The starting design was a helical minibinder of 63 residues, set against a type II toxin-antitoxin system RelE/ParE family toxin. Its second and third helices, and the loop between them, lay along a face of the target rich in arginine.

Target sequence: MIRSFANKQTKNVFLGIREKTVPDHLVTRARAKLDRINYAKELRDLNTPTGNRLERLVGVREERYSIRVSRGWRICFTWKDGDALNVDLNNHYK

Starting binder sequence: NKEKEAEKLLKKLTKKQLKEFIKQMNEEYAYAVKNGKGEYEDKDMEEAFELVADVADDVLEEN

A model of the two together, with the target as the first chain:
Amino acid sequence: MIRSFANKQTKNVFLGIREKTVPDHLVTRARAKLDRINYAKELRDLNTPTGNRLERLVGVREERYSIRVSRGWRICFTWKDGDALNVDLNNHYK
Amino acid sequence: NKEKEAEKLLKKLTKKQLKEFIKQMNEEYAYAVKNGKGEYEDKDMEEAFELVADVADDVLEEN
Repeated sequence: MIRSFANKQTKNVFLGIREKTVPDHLVTRARAKLDRINYAKELRDLNTPTGNRLERLVGVREERYSIRVSRGWRICFTWKDGDALNVDLNNHYK
Repeated sequence: NKEKEAEKLLKKLTKKQLKEFIKQMNEEYAYAVKNGKGEYEDKDMEEAFELVADVADDVLEEN
């Protein structure tokens, strides 16, 4: 279950509040991916669909992961005890 | 391959048509994910949605 967000933009997308910083055609898909994170019981639930490209991020102490939304857009989150923390929808990846 | 076939078909659409297609496709996907509470019953269909959505986003951004 999602417990916290890294920024307001990600929270707004999850809540269905309009967010100008995210392209309109991506916002609904990003929210669907956030819903999958929110309902996931185990991290491995996020291996499906394979287009999620679930990755563990290297160089950090906490168990931080990402899943793909679209080319250039990913959702990063820390996974702890069945919860997603510090959830961050961003476009800083390839 | 399926990605190139999808790209070819989607490039035949006007920009307005492509935006509407992407919107409808993403709305159906989001509805299915929410009703399944994060579990999509037809996994082959979900994989197909992901492939088409990625290709459609790429085509739209290239215009």

On the binder's helix 2, N26, Y29 and V33 rested against the target helix running from H25 to R36. Helix 3 supplied negative charge: E46 paired with target R36, E50 with target R29 and K33, and D54 with target R29 and R68. Below, target residues are labelled as such, and all others belong to the binder.

All structures and outcomes here are computer predictions, not measurements. Each candidate was built from, and compared with, the best design so far, called the baseline.

## Candidate 1: D54E

D54E left predicted binding about the same, and was not kept. The longer side chain held its salt bridge to target R68 but traded target R29 for R53. With several arginines nearby, either acid could apparently find a partner.

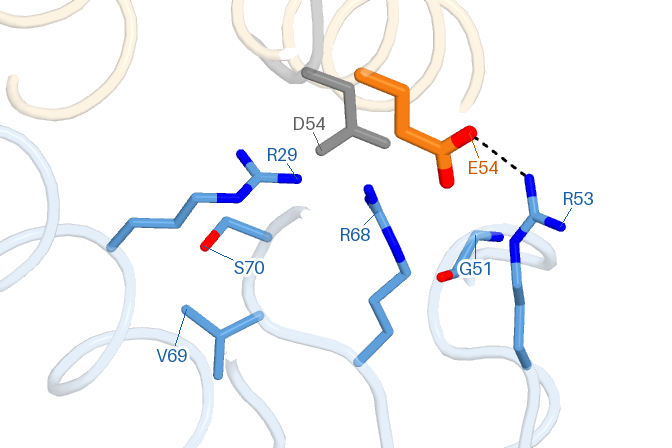
D54E near target R29, R53 and R68, with the old side chain in gray, the new one in orange and target residues in blue. In every panel, a dashed line is a polar contact in that particular model; the text goes by what most predictions agree on, which may be fewer bonds.

## Candidate 2: E27G + E47K + E50L

With E27G + E47K + E50L, the modelled interaction got weaker, and no reliable pose emerged. E27 had only grazed target T28, but E47 had hydrogen-bonded to target T50, and E50 had bridged target R29 and K33. Removing acids and adding a lysine probably suited this positive surface poorly.

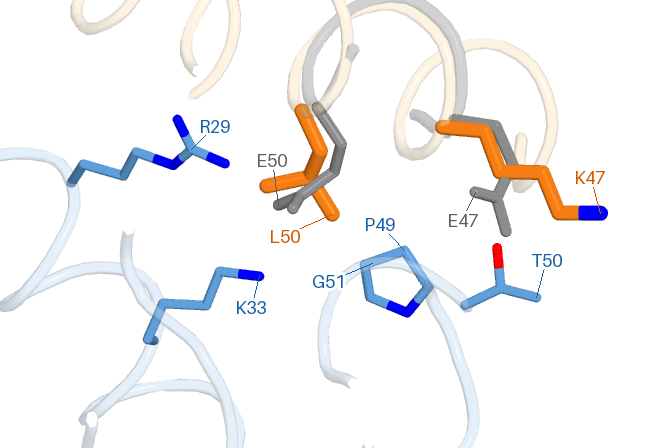
E50L and E47K, laid onto the earlier design's pose, near target R29, K33, P49 and T50.

## Candidate 3: E46D + E47A

E46D + E47A made no real difference to the calculation, so the baseline stayed. D46 gave up the salt bridge to target R36 and hydrogen-bonded to the backbone of target T50, a role that A47 could no longer fill. The pose shifted, and new contacts, including one between E3 and target R71, may have offset the losses.

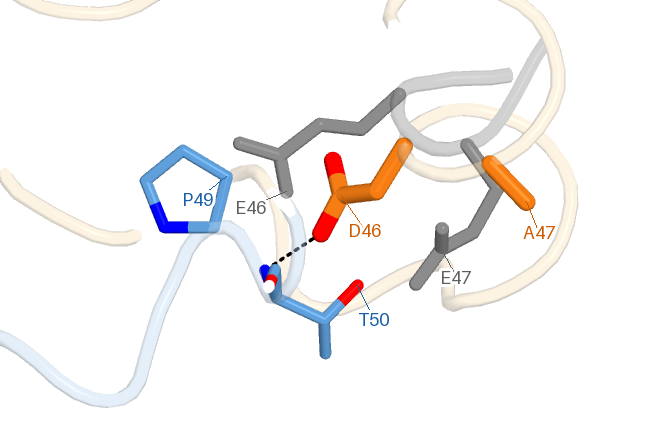
E46D and E47A beside target P49 and T50, with the old binder laid onto the new pose.

## Candidate 4: N26S + E39K

N26S + E39K was predicted to bind more tightly and became the baseline. The smaller S26 still sat against target T28 and R29, though without the hydrogen bond to target H25. In the loop, K39 just brushed target R36. Elsewhere, K19 reached target H25, and D57 met target S70 and the backbone of target R71. The binder may have settled more closely, but neither substitution was tested alone.

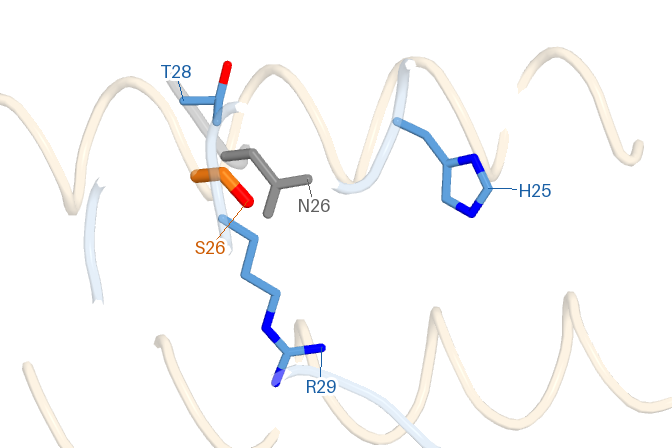
N26S beside target H25, T28 and R29.

## Candidate 5: G38W + E46W + E50L

The calculation strongly disfavored G38W + E46W + E50L and could not place the binder with confidence. G38 had offered a backbone hydrogen bond to target R36, and both glutamates had formed salt bridges. Bulky, uncharged replacements plausibly crowded the site while leaving the target's charges unpaired.

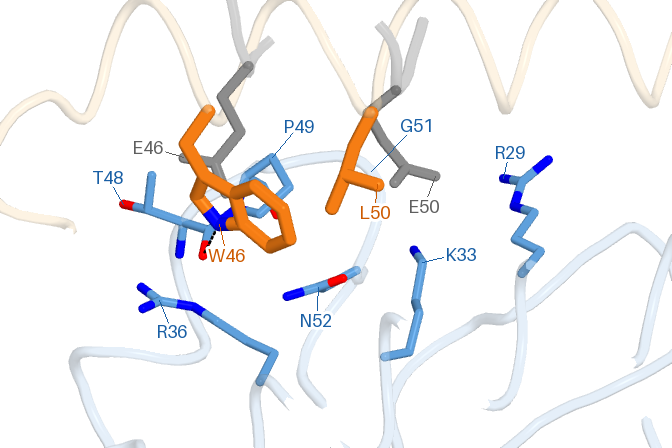
E50L and E46W near target R29, K33, R36 and P49.

## Candidate 6: V52I

V52I was predicted to stabilize the complex and was carried forward. Neither side chain at this helix 3 position had steady contact with the target. Yet Y29 now leaned on target K33 and P49, and V33 on target Y39, while E27 and A30 lost their contacts. The extra carbon may have adjusted how the binder's helices fit together.

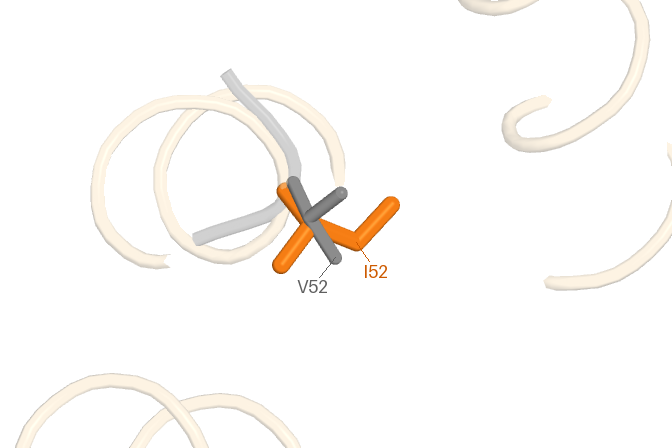
V52I, with no target residue close enough to be drawn.

## Candidate 7: Q24E

Q24E weakened the modelled interaction and was dropped. This helix 2 position made no lasting target contact in either form, but the packing that Y29 and V33 had just gained disappeared, suggesting an indirect effect.

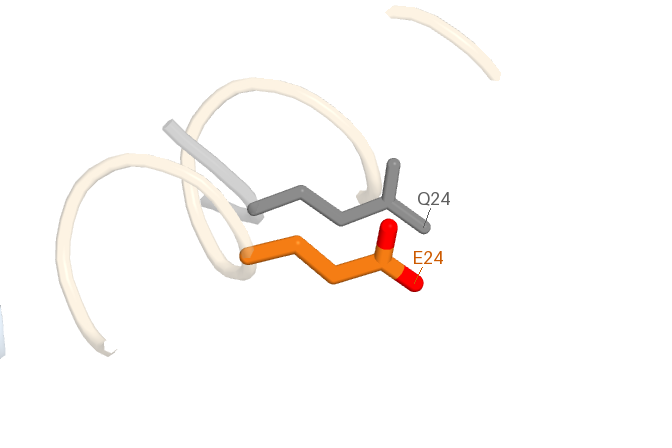
Q24E, with no target residue near enough to show.

## Candidate 8: V33Q + K37L + E50W

V33Q + K37L + E50W was predicted to bind far more weakly, with no dependable pose. V33 had nestled against target R36 and Y39, and K37 had skimmed that tyrosine. A polar glutamine may fit there poorly, and tryptophan cannot reproduce the salt bridges of E50.

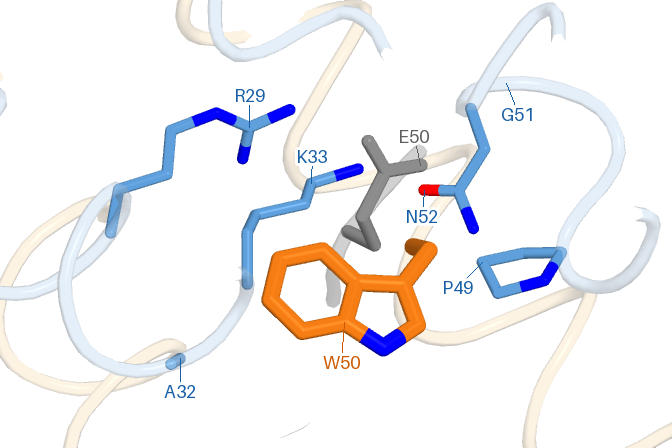
E50W among target R29, K33, P49 and G51.

## Candidate 9: Y40R

Y40R was disfavored by the calculation. Neither tyrosine nor arginine engaged the target steadily from this loop position. G38 lost its hydrogen bond to target R36 and Y29 left target K33, so the loop may have been disturbed with nothing gained in return.

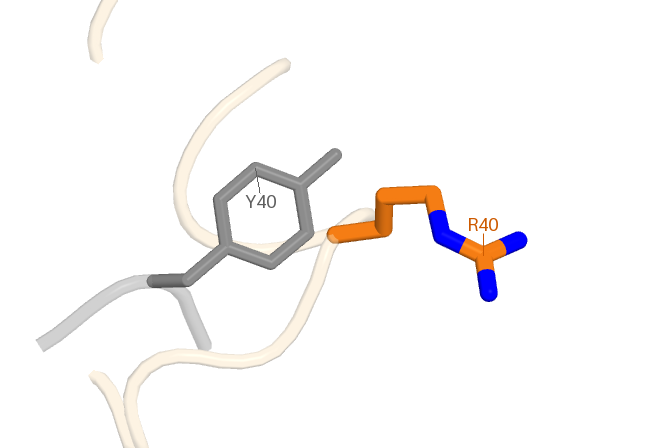
Y40R, with the old binder laid onto the new pose and no target residue within drawing range.

## Candidate 10: K39A + E50R + A53V

For K39A + E50R + A53V, the modelled interaction got much weaker and the pose was unresolved. K39 had contributed little direct contact, while A53 had sat against target R29. E50R put positive charge where an acid had paired with target R29 and K33, making repulsion a likely contributor.

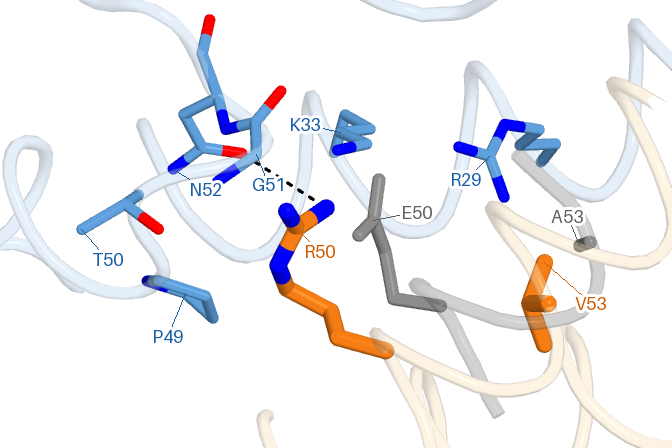
E50R and A53V near target R29, K33 and P49.

## Candidate 11: K37A + E46A + A53V

K37A + E46A + A53V was predicted to destabilize the complex. A37 no longer reached target Y39, and V53 still touched target R29. A46 could not form a salt bridge to target R36, although E41 supplied one instead. That exchange may not have made up for the packing lost by Y29 and V33.

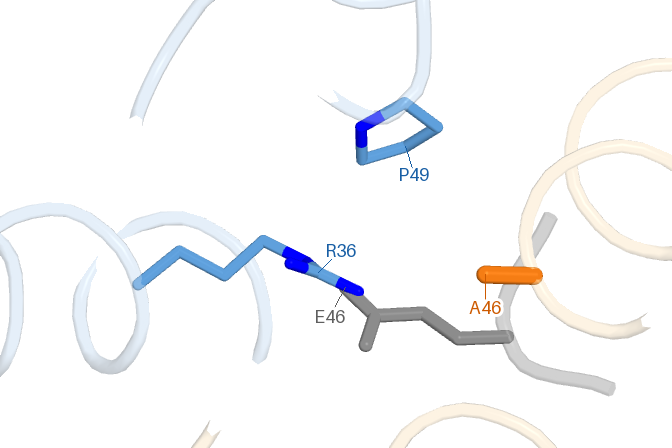
E46A beside target R36 and P49.

## Candidate 12: Y40R + D58E

Predicted binding was weaker with Y40R + D58E. E58 simply kept the aspartate's salt bridge to target R68. R40 again found no partner, and the hydrogen bond from G38 again vanished, along with some helix 2 packing.

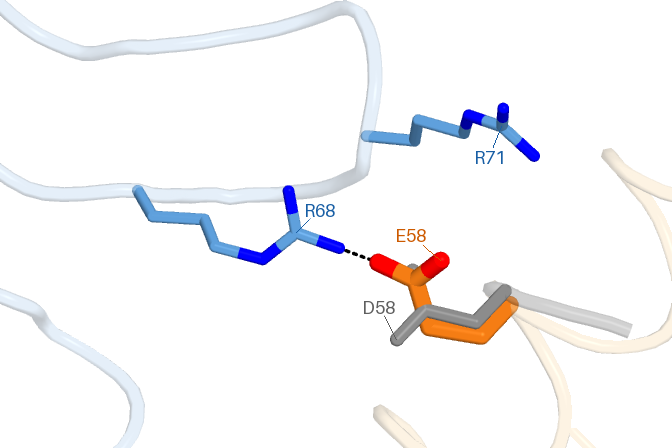
D58E near target R68 and R71.

## Candidate 13: K43P + D58E

The calculation disfavored K43P + D58E. E58 now bridged both target R68 and R71, but P43, early in helix 3, gave up the lysine's contact with target T48. Y29 and V33 also lost packing, which perhaps outweighed the added salt bridge.

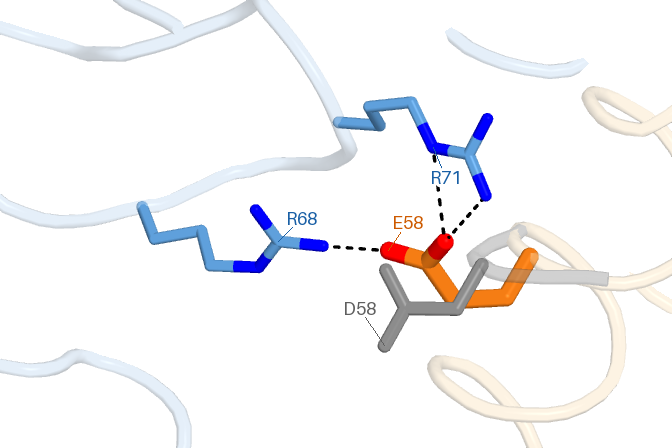
D58E with target R68 and R71.

## Candidate 14: Y40R + K43P + N63Q

Y40R + K43P + N63Q strengthened the modelled interaction, and all three were kept. This time R40 lay against target R36 and T48 and hydrogen-bonded to the backbones of target D45 and T48, despite the nearby like charge. Neither P43 nor the terminal Q63 held a target contact, and Y29 and E50 lost some packing. Proline may have shaped the loop or freed room for the arginine, though a contribution from N63Q cannot be excluded.

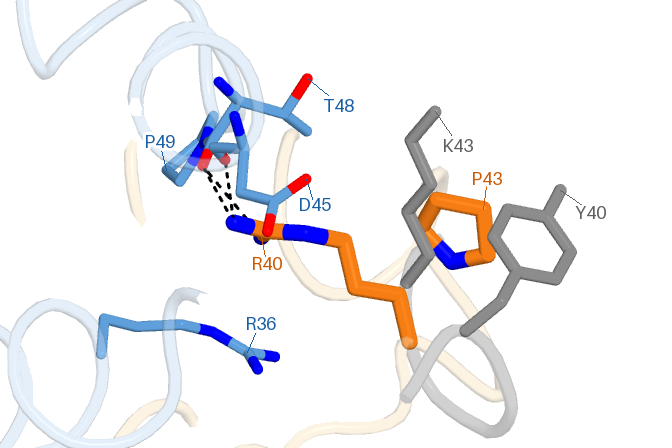
Y40R and K43P near target R36, D45 and T48.

## Candidate 15: Q24E + K37G + M45S

Q24E + K37G + M45S was predicted to bind more tightly, making it the new baseline. Positions 24 and 45 stayed off the target, and G37, like the lysine, only grazed target Y39. Y29 and E50 regained their packing on target K33, while E46 slipped off target P49. Glycine may have eased the loop's turn. Q24E had been disfavored alone, so either its effect depended on context or its companions outweighed it.

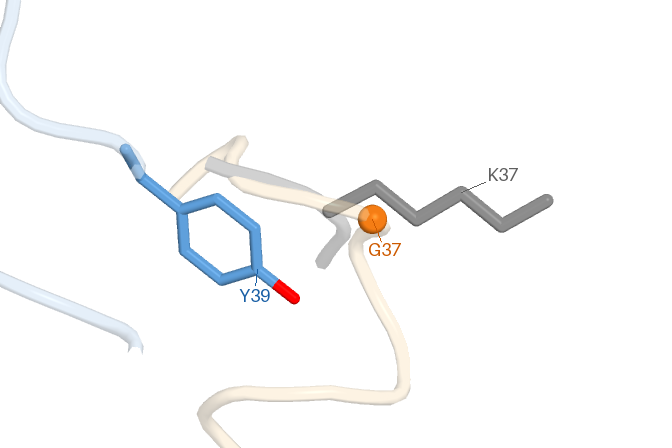
K37G beside target Y39.

## Candidate 16: A32V + V33T + A53V

A32V + V33T + A53V was predicted to destabilize the complex severely. V53 pressed on target R29, but V32 lost alanine's light touch on target R36, and T33 held neither target R36 nor Y39. G38 and R40 also lost contacts with that arginine. Threonine is valine's size but polar, and all three new residues branch near the backbone, which could have strained the helices.

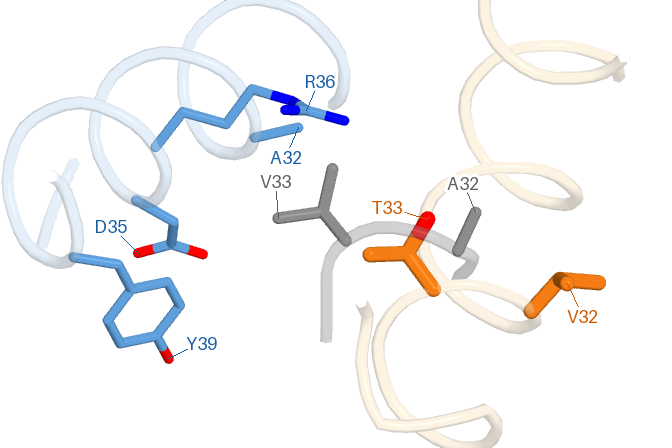
V33T and A32V near target D35, R36 and Y39.

## What this target wants

The best design overall was candidate 15, carrying Q24E + N26S + K37G + E39K + Y40R + K43P + M45S + V52I + N63Q. It had a confidently modelled interface and was predicted to bind far more tightly than the start.

Final binder sequence: NKEKEAEKLLKKLTKKQLKEFIKEMSEEYAYAVKNGGGKREDPDSEEAFELIADVADDVLEEQ

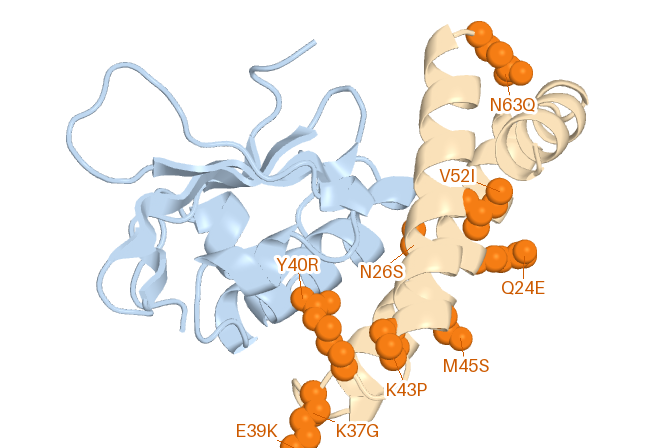
The final complex, with the target in pale blue, the binder in pale orange and side chains that differ from the start as orange spheres.

The predictions favored an acidic helix 3: E50 facing target R29 and K33, with D54, D58 and E62 serving target R68 and R71. Every candidate that replaced E50 lost its pose, although each carried other substitutions too. There was more latitude at 54, where either acid served, and at 46 and 47, which tolerated aspartate and alanine together.

On helix 2, the favored design had a small S26, an aromatic Y29 lying across target A32, K33 and P49, and a nonpolar V33 against target R36 and Y39. Isoleucine at 52 appeared to support this packing from behind. In the loop, G38 bonded to target R36, and R40 reached the target's backbone only once P43 and Q63 accompanied it.

The calculations argued against combinations that put hydrophobic or positive residues at 50, polar ones at 33, tryptophans at 38 and 46, or valine at 53. They also gave no reason to favor an extra salt bridge bought at the cost of helix 2 packing.